User: The target is membrane-bound lytic murein transglycosylase D from Cytobacillus.

Target sequence: MQTRKERIQNDKRKKMKASGMTAASTVFAAVIASAGFSASAKEAYALTGFYKVKQGDTLYKISREHDMTVNELKAVNRLKSDTIHPGQTLEVRTERHTEEPFNNETAIYTVVPGDTLWGIAKRYRMNINDLKTLNKLKSDMVLINQKMIIKGDISKTKAIITGAADNFTVEFKNGNDYFTLKVPYGTAQSYQKMSGKEILVVYKDDALINVQ

Starting minibinder sequence: MFKVKYDEEFVDYIIEEYKEYAEQTDKSEKILPVNIELDEEELEKYKKVFKKKGFELKRLLDQVFFIKKIKN

Co-folded model of the target and the binder:
Amino acid sequence: MQTRKERIQNDKRKKMKASGMTAASTVFAAVIASAGFSASAKEAYALTGFYKVKQGDTLYKISREHDMTVNELKAVNRLKSDTIHPGQTLEVRTERHTEEPFNNETAIYTVVPGDTLWGIAKRYRMNINDLKTLNKLKSDMVLINQKMIIKGDISKTKAIITGAADNFTVEFKNGNDYFTLKVPYGTAQSYQKMSGKEILVVYKDDALINVQ
Amino acid sequence: MFKVKYDEEFVDYIIEEYKEYAEQTDKSEKILPVNIELDEEELEKYKKVFKKKGFELKRLLDQVFFIKKIKN
Repeated sequence: MQTRKERIQNDKRKKMKASGMTAASTVFAAVIASAGFSASAKEAYALTGFYKVKQGDTLYKISREHDMTVNELKAVNRLKSDTIHPGQTLEVRTERHTEEPFNNETAIYTVVPGDTLWGIAKRYRMNINDLKTLNKLKSDMVLINQKMIIKGDISKTKAIITGAADNFTVEFKNGNDYFTLKVPYGTAQSYQKMSGKEILVVYKDDALINVQ
Repeated sequence: MFKVKYDEEFVDYIIEEYKEYAEQTDKSEKILPVNIELDEEELEKYKKVFKKKGFELKRLLDQVFFIKKIKN
């Protein structure tokens, strides 16, 4: 059995690779053929993710980076030519798995000491002006205990808190699978005190929003 | 209620947040508001820590502060 430290390091590597090297856009859950894949969590990974085209991208480059052929990438996206534009969103192969369908749901985040509006926007991958508009904010100031609406691809799953990995990371267990989520800096120890409890984890991408 | 540990690692974290903010904001004066819980003794200590790293920490309201880069 891997040690807790080894599990945390492996999970951090996976998340850094997925979040830092690929699309920054919303990830849609594709219809997943669950027959055959439901017998193994590894085989249940979604085949579809999203990539936002950047200046200088080509279908060839994007297909190579996502382990697809150009023809596969075109077929999935119903493209009739090789022409793509910066800002365009393409469906691509991904190793990321989601428990629930993506949509533009909302969840409530409670501001903690050390938060900044910029930090909240970055953590939850929201444009800062959109976050301000959504929350009717007239300035860049947020107050401790302020309720903030977070919008996007909100995930909810039952999991057991296994402990804090560091000042900004908490580890969870869902069945035999372990995963980590970012928390506001310095709050991980508060979640450590809840270790062993089964809770409903509400998160966006790799960042915890709240627990229920 | 969460209790945040205010150490040098926290200071470095906030400074990195400021750098990213300053690079991407179009505001002429680059001020990052931050919420921290400090009494007066702690505030003077952390003012010195921020100043050593080239930043000013100022109180705006009870528990609301901001940082900005010290100009020459």

Model: All structures and binding changes here come from a model's prediction of each variant's interface, not from measurement.

User: What do V4I and Q24N do to the starting binder?

Model: Together they improve predicted binding, and this mutant becomes the incumbent. In a binder loop, the larger Ile4 keeps valine's contact with target Pro113 and also reaches Gly186. In the first helix, Asn24 lies against target Trp118 as glutamine does. Binder Leu61 gains contact with target Met141, while binder Glu17 loses two hydrogen bonds. Added packing may explain the gain, but neither swap is tested alone.

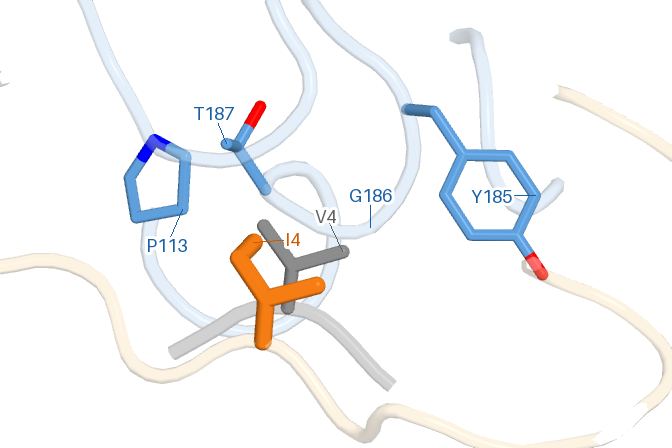
V4I near target Pro113, Tyr185 and Gly186, with the old side chain gray, the new one orange and target residues blue. Only one of the repeated predictions is pictured each time, with dashes for its possible hydrogen bonds; the text follows the consensus of the predictions, so the two can differ.

User: How about E20Q with Y21I?

Model: This mutant is predicted to bind worse than the incumbent. The swaps remove the helix's Glu20 charge, which pairs with target Lys122, and the Tyr21 ring, which rests on target Trp118. Either loss could matter, but the mutant cannot be placed reliably, so its new contacts are unknown.

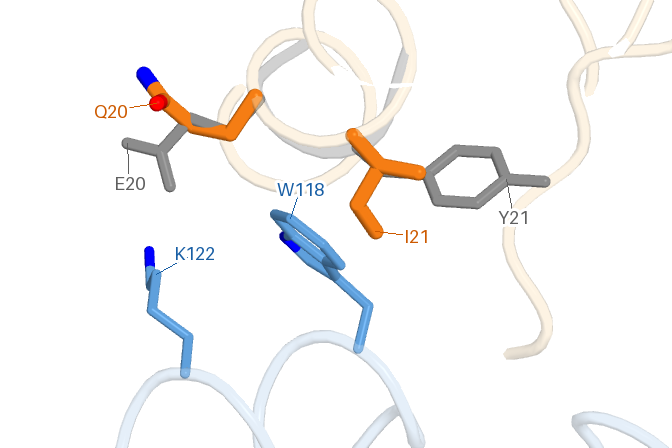
E20Q and Y21I, overlaid on the earlier pose beside target Trp118 and Lys122.

User: What happens with V34S?

Model: Predicted binding is essentially unchanged, so the incumbent stays. Loop residue Val34 sits against target Thr116, whereas the smaller, polar serine only grazes Thr116 and Met141. Binder Glu17 loses its salt bridge, and binder Asn35 trades its backbone pairing for other hydrogen bonds to the target backbone, which may compensate.

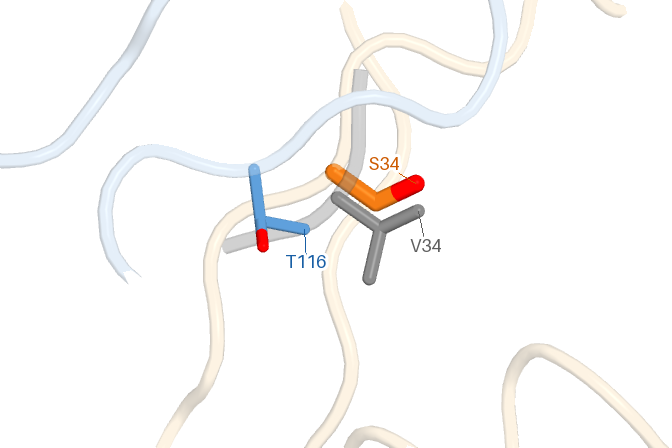
V34S beside target Thr116, with the old binder overlaid on the new pose.

User: And Q63I?

Model: It reduces predicted binding. The binder's loop residue Gln63 leans on target Ile144, and although isoleucine might seem a natural partner there, the mutant has no dependable modelled placement. The contacts do not reveal why.

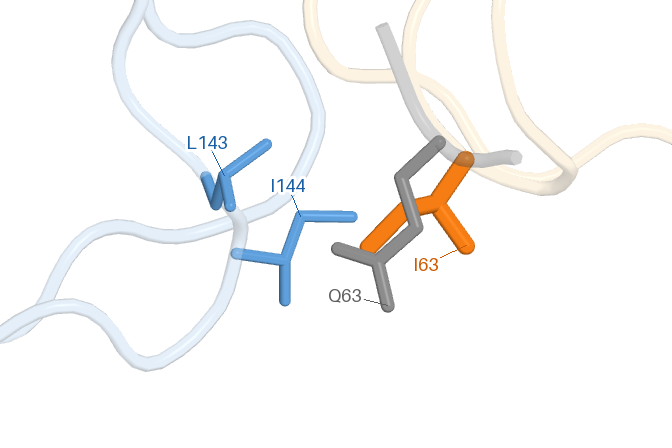
Q63I next to target Leu143 and Ile144.

User: What comes of combining E9L, Y21E and Q63E?

Model: The combination is predicted to bind worse. Binder Glu21 still touches target Trp118 but brings a negative charge close to target Asp140, a plausible source of repulsion. Binder Glu63 gives up the contact with target Ile144, and helix position 9 stays marginal. A salt bridge and a backbone hydrogen bond also disappear elsewhere, so no one swap can be blamed.

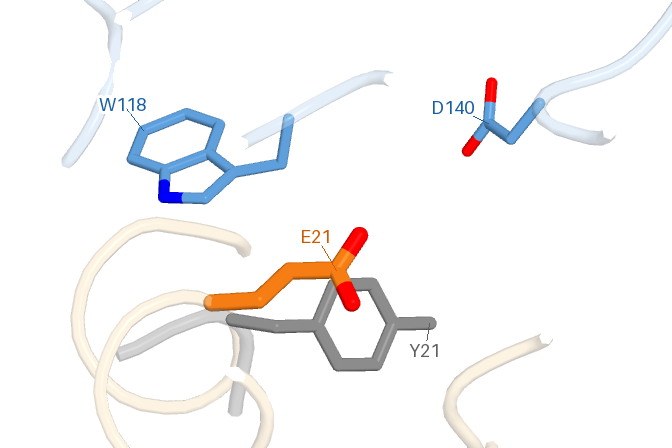
Y21E near target Trp118 and Asp140, with the old binder overlaid on the new pose.

User: How does I4Q with F10E fare?

Model: Predicted binding is greatly reduced, and no trustworthy complex emerges. In the incumbent, Ile4 covers target Pro113 and Gly186, while the helix's Phe10 covers target Gly114 and Tyr185. Polar and charged replacements probably suit this largely nonpolar patch poorly, though their effects cannot be separated.

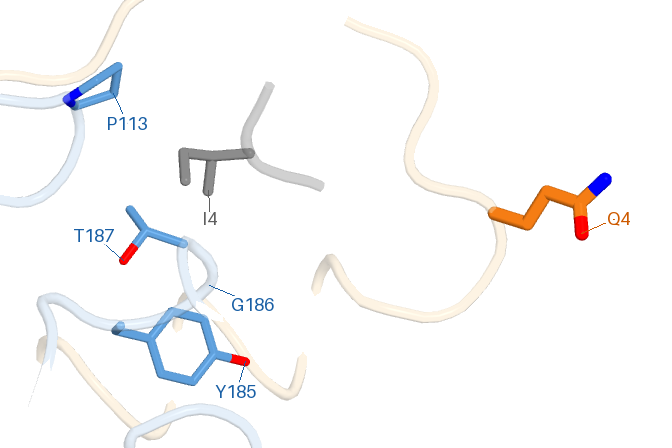
I4Q, overlaid on the earlier pose near target Pro113, Tyr185 and Gly186.

User: What about V64A?

Model: It makes little difference to predicted binding and is not kept. On the binder's second strand, alanine still reaches target Met141 as valine does, although binder Leu61 loses its contact there. Valine's extra bulk appears dispensable.

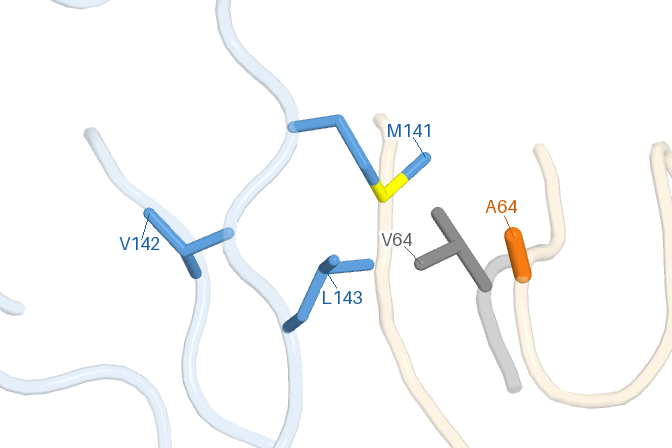
V64A beside target Met141, Val142 and Leu143.

User: And F10L by itself?

Model: The mutant is predicted to bind worse, and its position on the target is uncertain. Leucine is still hydrophobic, so that property alone seems insufficient. The broad, flat ring of binder Phe10 probably fits over target Gly114 and Tyr185 in a way that a branched chain cannot.

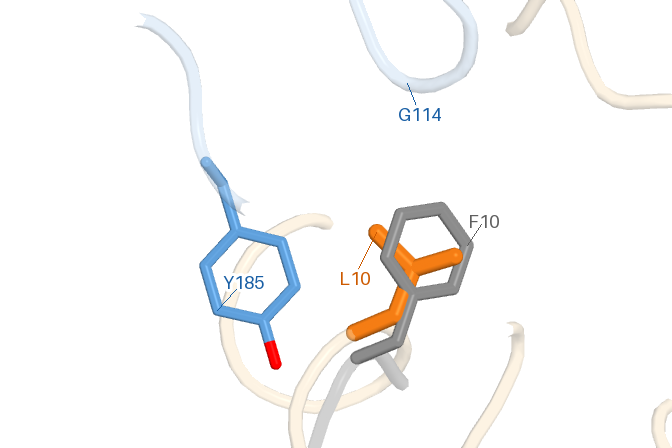
F10L beside target Gly114 and Tyr185.

User: What do Y6F, P33I and N35S do together?

Model: These loop swaps leave predicted binding about level, and the incumbent stands. Binder position 6 loses a faint contact with target Pro113, and position 33 shifts from target Asp140 to Met141. Binder Ser35 keeps the backbone hydrogen bond to target Gly114 but lacks those to Asp115 and Val142. Packing is both gained and lost elsewhere, so the effects may cancel.

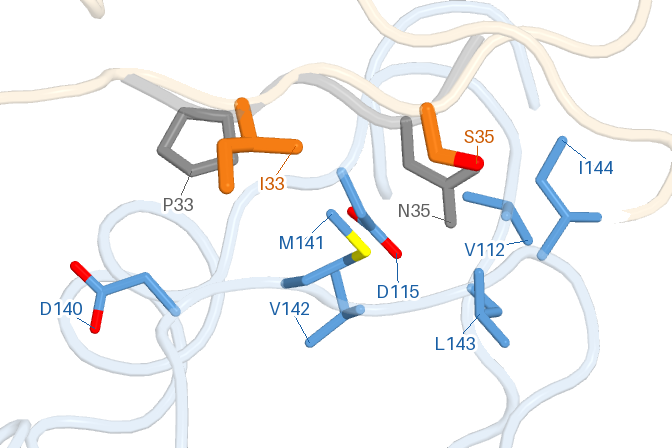
N35S and P33I among target Asp115, Asp140, Met141, Val142 and Ile144.

User: How about Y21W with L61I?

Model: Predicted binding holds roughly steady, and neither swap is adopted. Binder Trp21 lies against target Trp118 as tyrosine does, suggesting that another aromatic ring is acceptable. On the first strand, Ile61 lacks leucine's contact with target Met141.

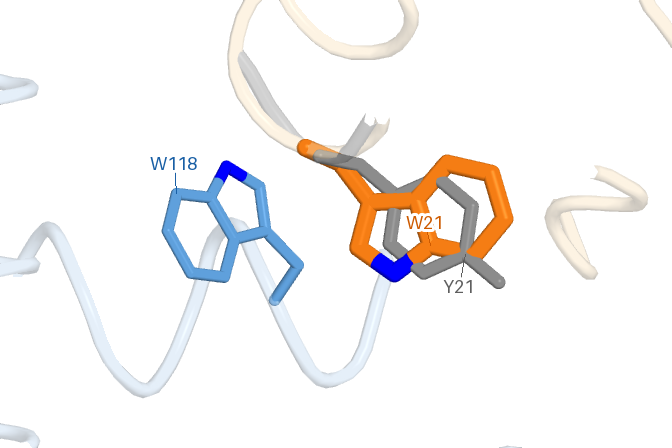
Y21W beside target Trp118, with the old binder overlaid on the new pose.

User: What is the result of Y13L, N24Y and P33S?

Model: Predicted binding is reduced. In the helix, Leu13 retains tyrosine's contacts with target Phe168 and Tyr185, but Tyr24 loses hold of target Trp118. Binder Ser33 only brushes target Asp140, where proline sits snugly. Despite some new packing, the salt bridges to target Lys122 and Asp140 from binder Glu17 and Lys27 vanish, along with a backbone hydrogen bond. Any of these losses could contribute.

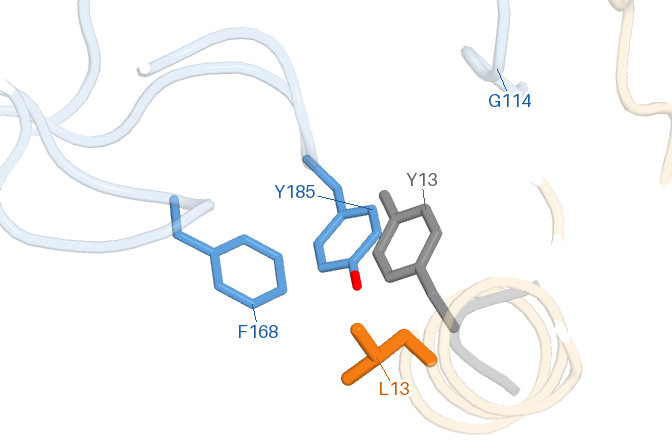
Y13L near target Gly114, Phe168 and Tyr185.

User: And E20D with Y21R?

Model: This pair is predicted to bind worse, with no reliable arrangement to inspect. Aspartate keeps the charge that binder Glu20 offers target Lys122, though with shorter reach, while arginine replaces the ring against target Trp118. Every mutant so far without an aromatic residue at binder position 21 does worse, but each carries other swaps too.

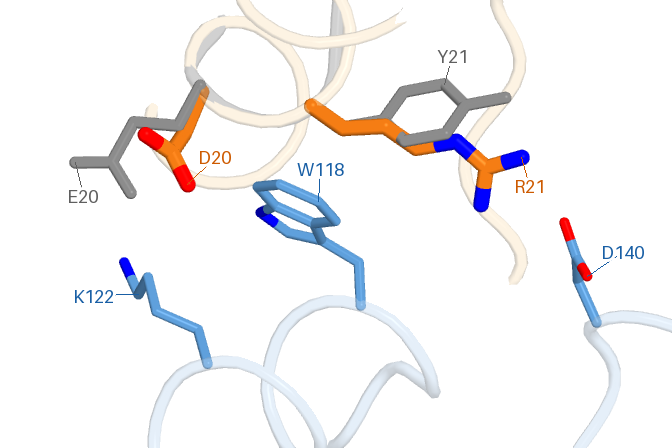
E20D and Y21R, overlaid on the earlier pose near target Trp118, Lys122 and Asp140.

User: What does L61G do?

Model: Predicted binding is about the same, so Leu61 remains. Glycine removes the side chain and its contact with target Met141, which suggests that this contact contributes little.

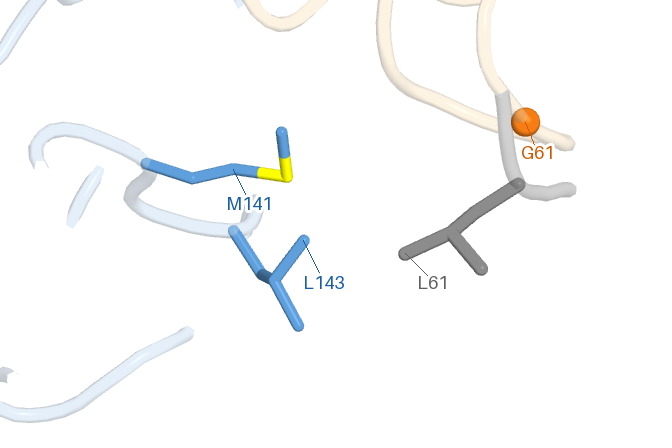
L61G near target Met141 and Leu143.

User: What about N35A?

Model: This mutant is predicted to bind far better and becomes the incumbent. Binder Ala35 preserves the backbone hydrogen bonds to target Gly114 and Asp115. It gives up asparagine's hydrogen bond to the target's Val142 backbone and its contacts with Leu143 and Ile144, nestling against Val142 instead. A small nonpolar group may fit this hydrophobic spot without the cost of burying an amide. Serine, small but polar, brings no such gain, although its companion swaps blur the comparison.

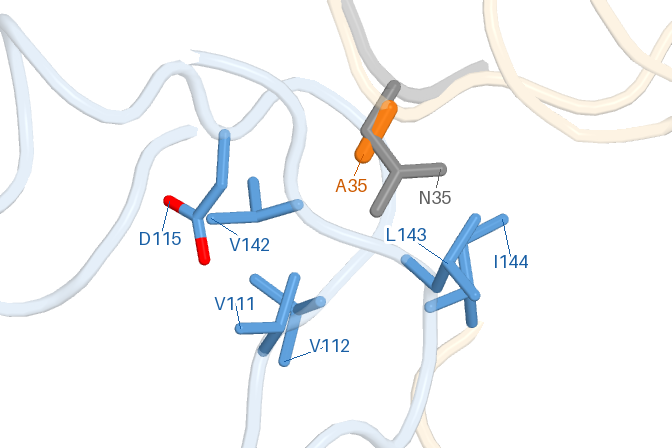
N35A among target Val112, Asp115, Val142, Leu143 and Ile144.

User: How does Q63S compare with that incumbent?

Model: It leaves predicted binding effectively unchanged and is set aside. Binder Gln63 now touches target Ile144 and hydrogen-bonds to its backbone, whereas serine only skims Leu143 and Ile144. Those interactions seem optional, so the earlier isoleucine penalty may reflect something about isoleucine itself, such as its branched shape.

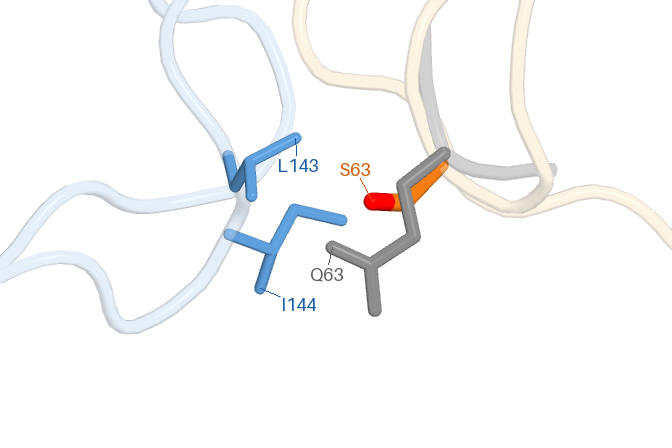
Q63S next to target Leu143 and Ile144.

User: And D7S?

Model: There is no real change in predicted binding, and Asp7 stays. Either side chain in this binder loop makes only glancing contact with target Tyr185.

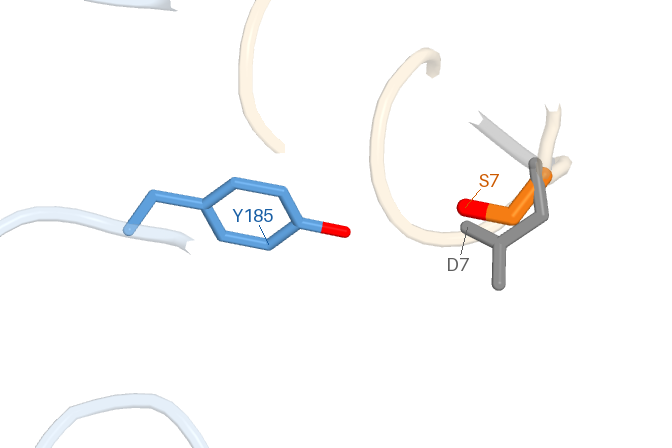
D7S near target Tyr185, with the old binder overlaid on the new pose.

User: What happens with P33E?

Model: The mutant is predicted to bind about as well as the incumbent, which keeps its place. Binder Pro33 rests on target Asp140 and Met141, while glutamate hydrogen-bonds to the Met141 backbone instead. Binder Leu61 also replaces Leu60 against that methionine, so the exchanges look even.

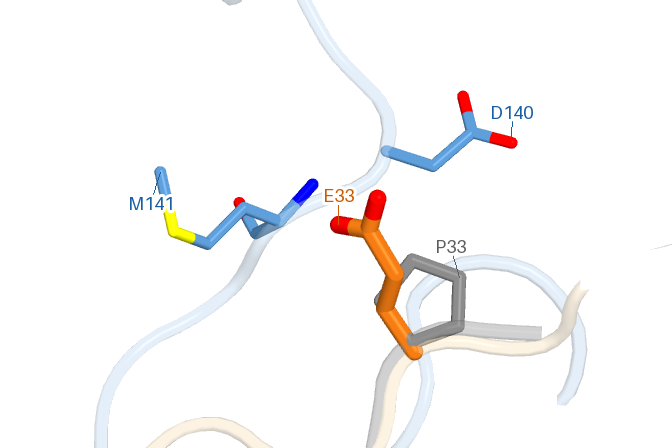
P33E beside target Asp140 and Met141.

User: What do Y13M, E20D and V34I give?

Model: Predicted binding is improved, and all three swaps are carried forward. Flexible Met13 keeps the binder's contacts with target Phe168 and Tyr185, and Ile34 keeps those with target Gly114 and Thr116. Binder Asp20 retains the salt bridge to target Lys122 and adds a hydrogen bond to Trp118.

Elsewhere, binder Asp7 and Glu17 gain hydrogen bonds to target Tyr185 and Thr116 respectively, and binder Leu32 reaches target Trp118. Against that, binder Glu17 loses its salt bridge and Gln63 its hydrogen bond. A closer fit around the target tryptophan may help, but no swap can be credited alone. E20D's presence here does point toward Y21R as the likelier problem in that earlier pair.

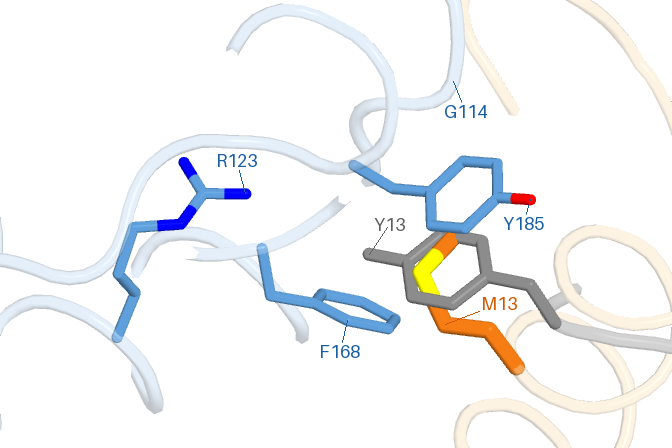
Y13M near target Gly114, Arg123, Phe168 and Tyr185.

User: Which design is best overall?

Model: It is the one carrying V4I, Y13M, E20D, Q24N, V34I and N35A, which is predicted to bind far better than the start and has a confidently modelled interface.

Its sequence: MFKIKYDEEFVDMIIEEYKDYAENTDKSEKILPIAIELDEEELEKYKKVFKKKGFELKRLLDQVFFIKKIKN

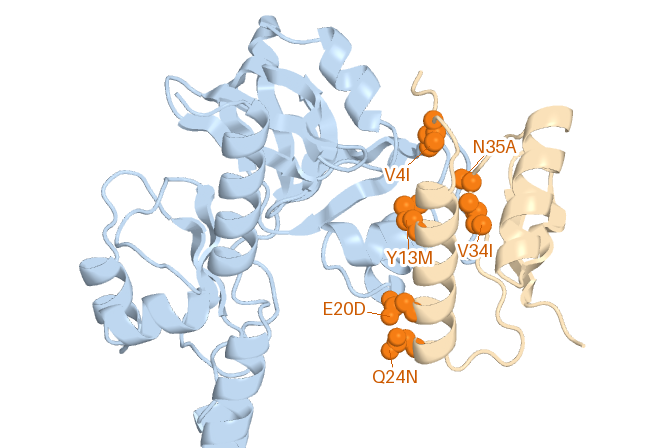
The whole final complex, with the target pale blue, the binder pale orange and side chains that differ from the start as orange spheres.

User: What does this target want from a binder?

Model: The predictions favor a binder loop that pairs its backbone with target Gly114 and Asp115, with a small nonpolar alanine at position 35 against target Val142 and Leu143. They also favor phenylalanine at binder position 10, over target Gly114 and Tyr185. Single swaps support both side-chain choices.

Combined swaps suggest hydrophobic residues at binder positions 4 and 13 for the target surface around Pro113, Phe168 and Tyr185. They also point to an aromatic ring at position 21 against target Trp118, and an acid at position 20 facing target Lys122. Binder positions 7, 33, 61 and 64 appear more forgiving.

The predictions argue against leucine at binder position 10 and isoleucine at 63. Less directly, they discourage polar replacements at 4 and 10 together, and nonaromatic residues at 21, including an acid that would sit near target Asp140.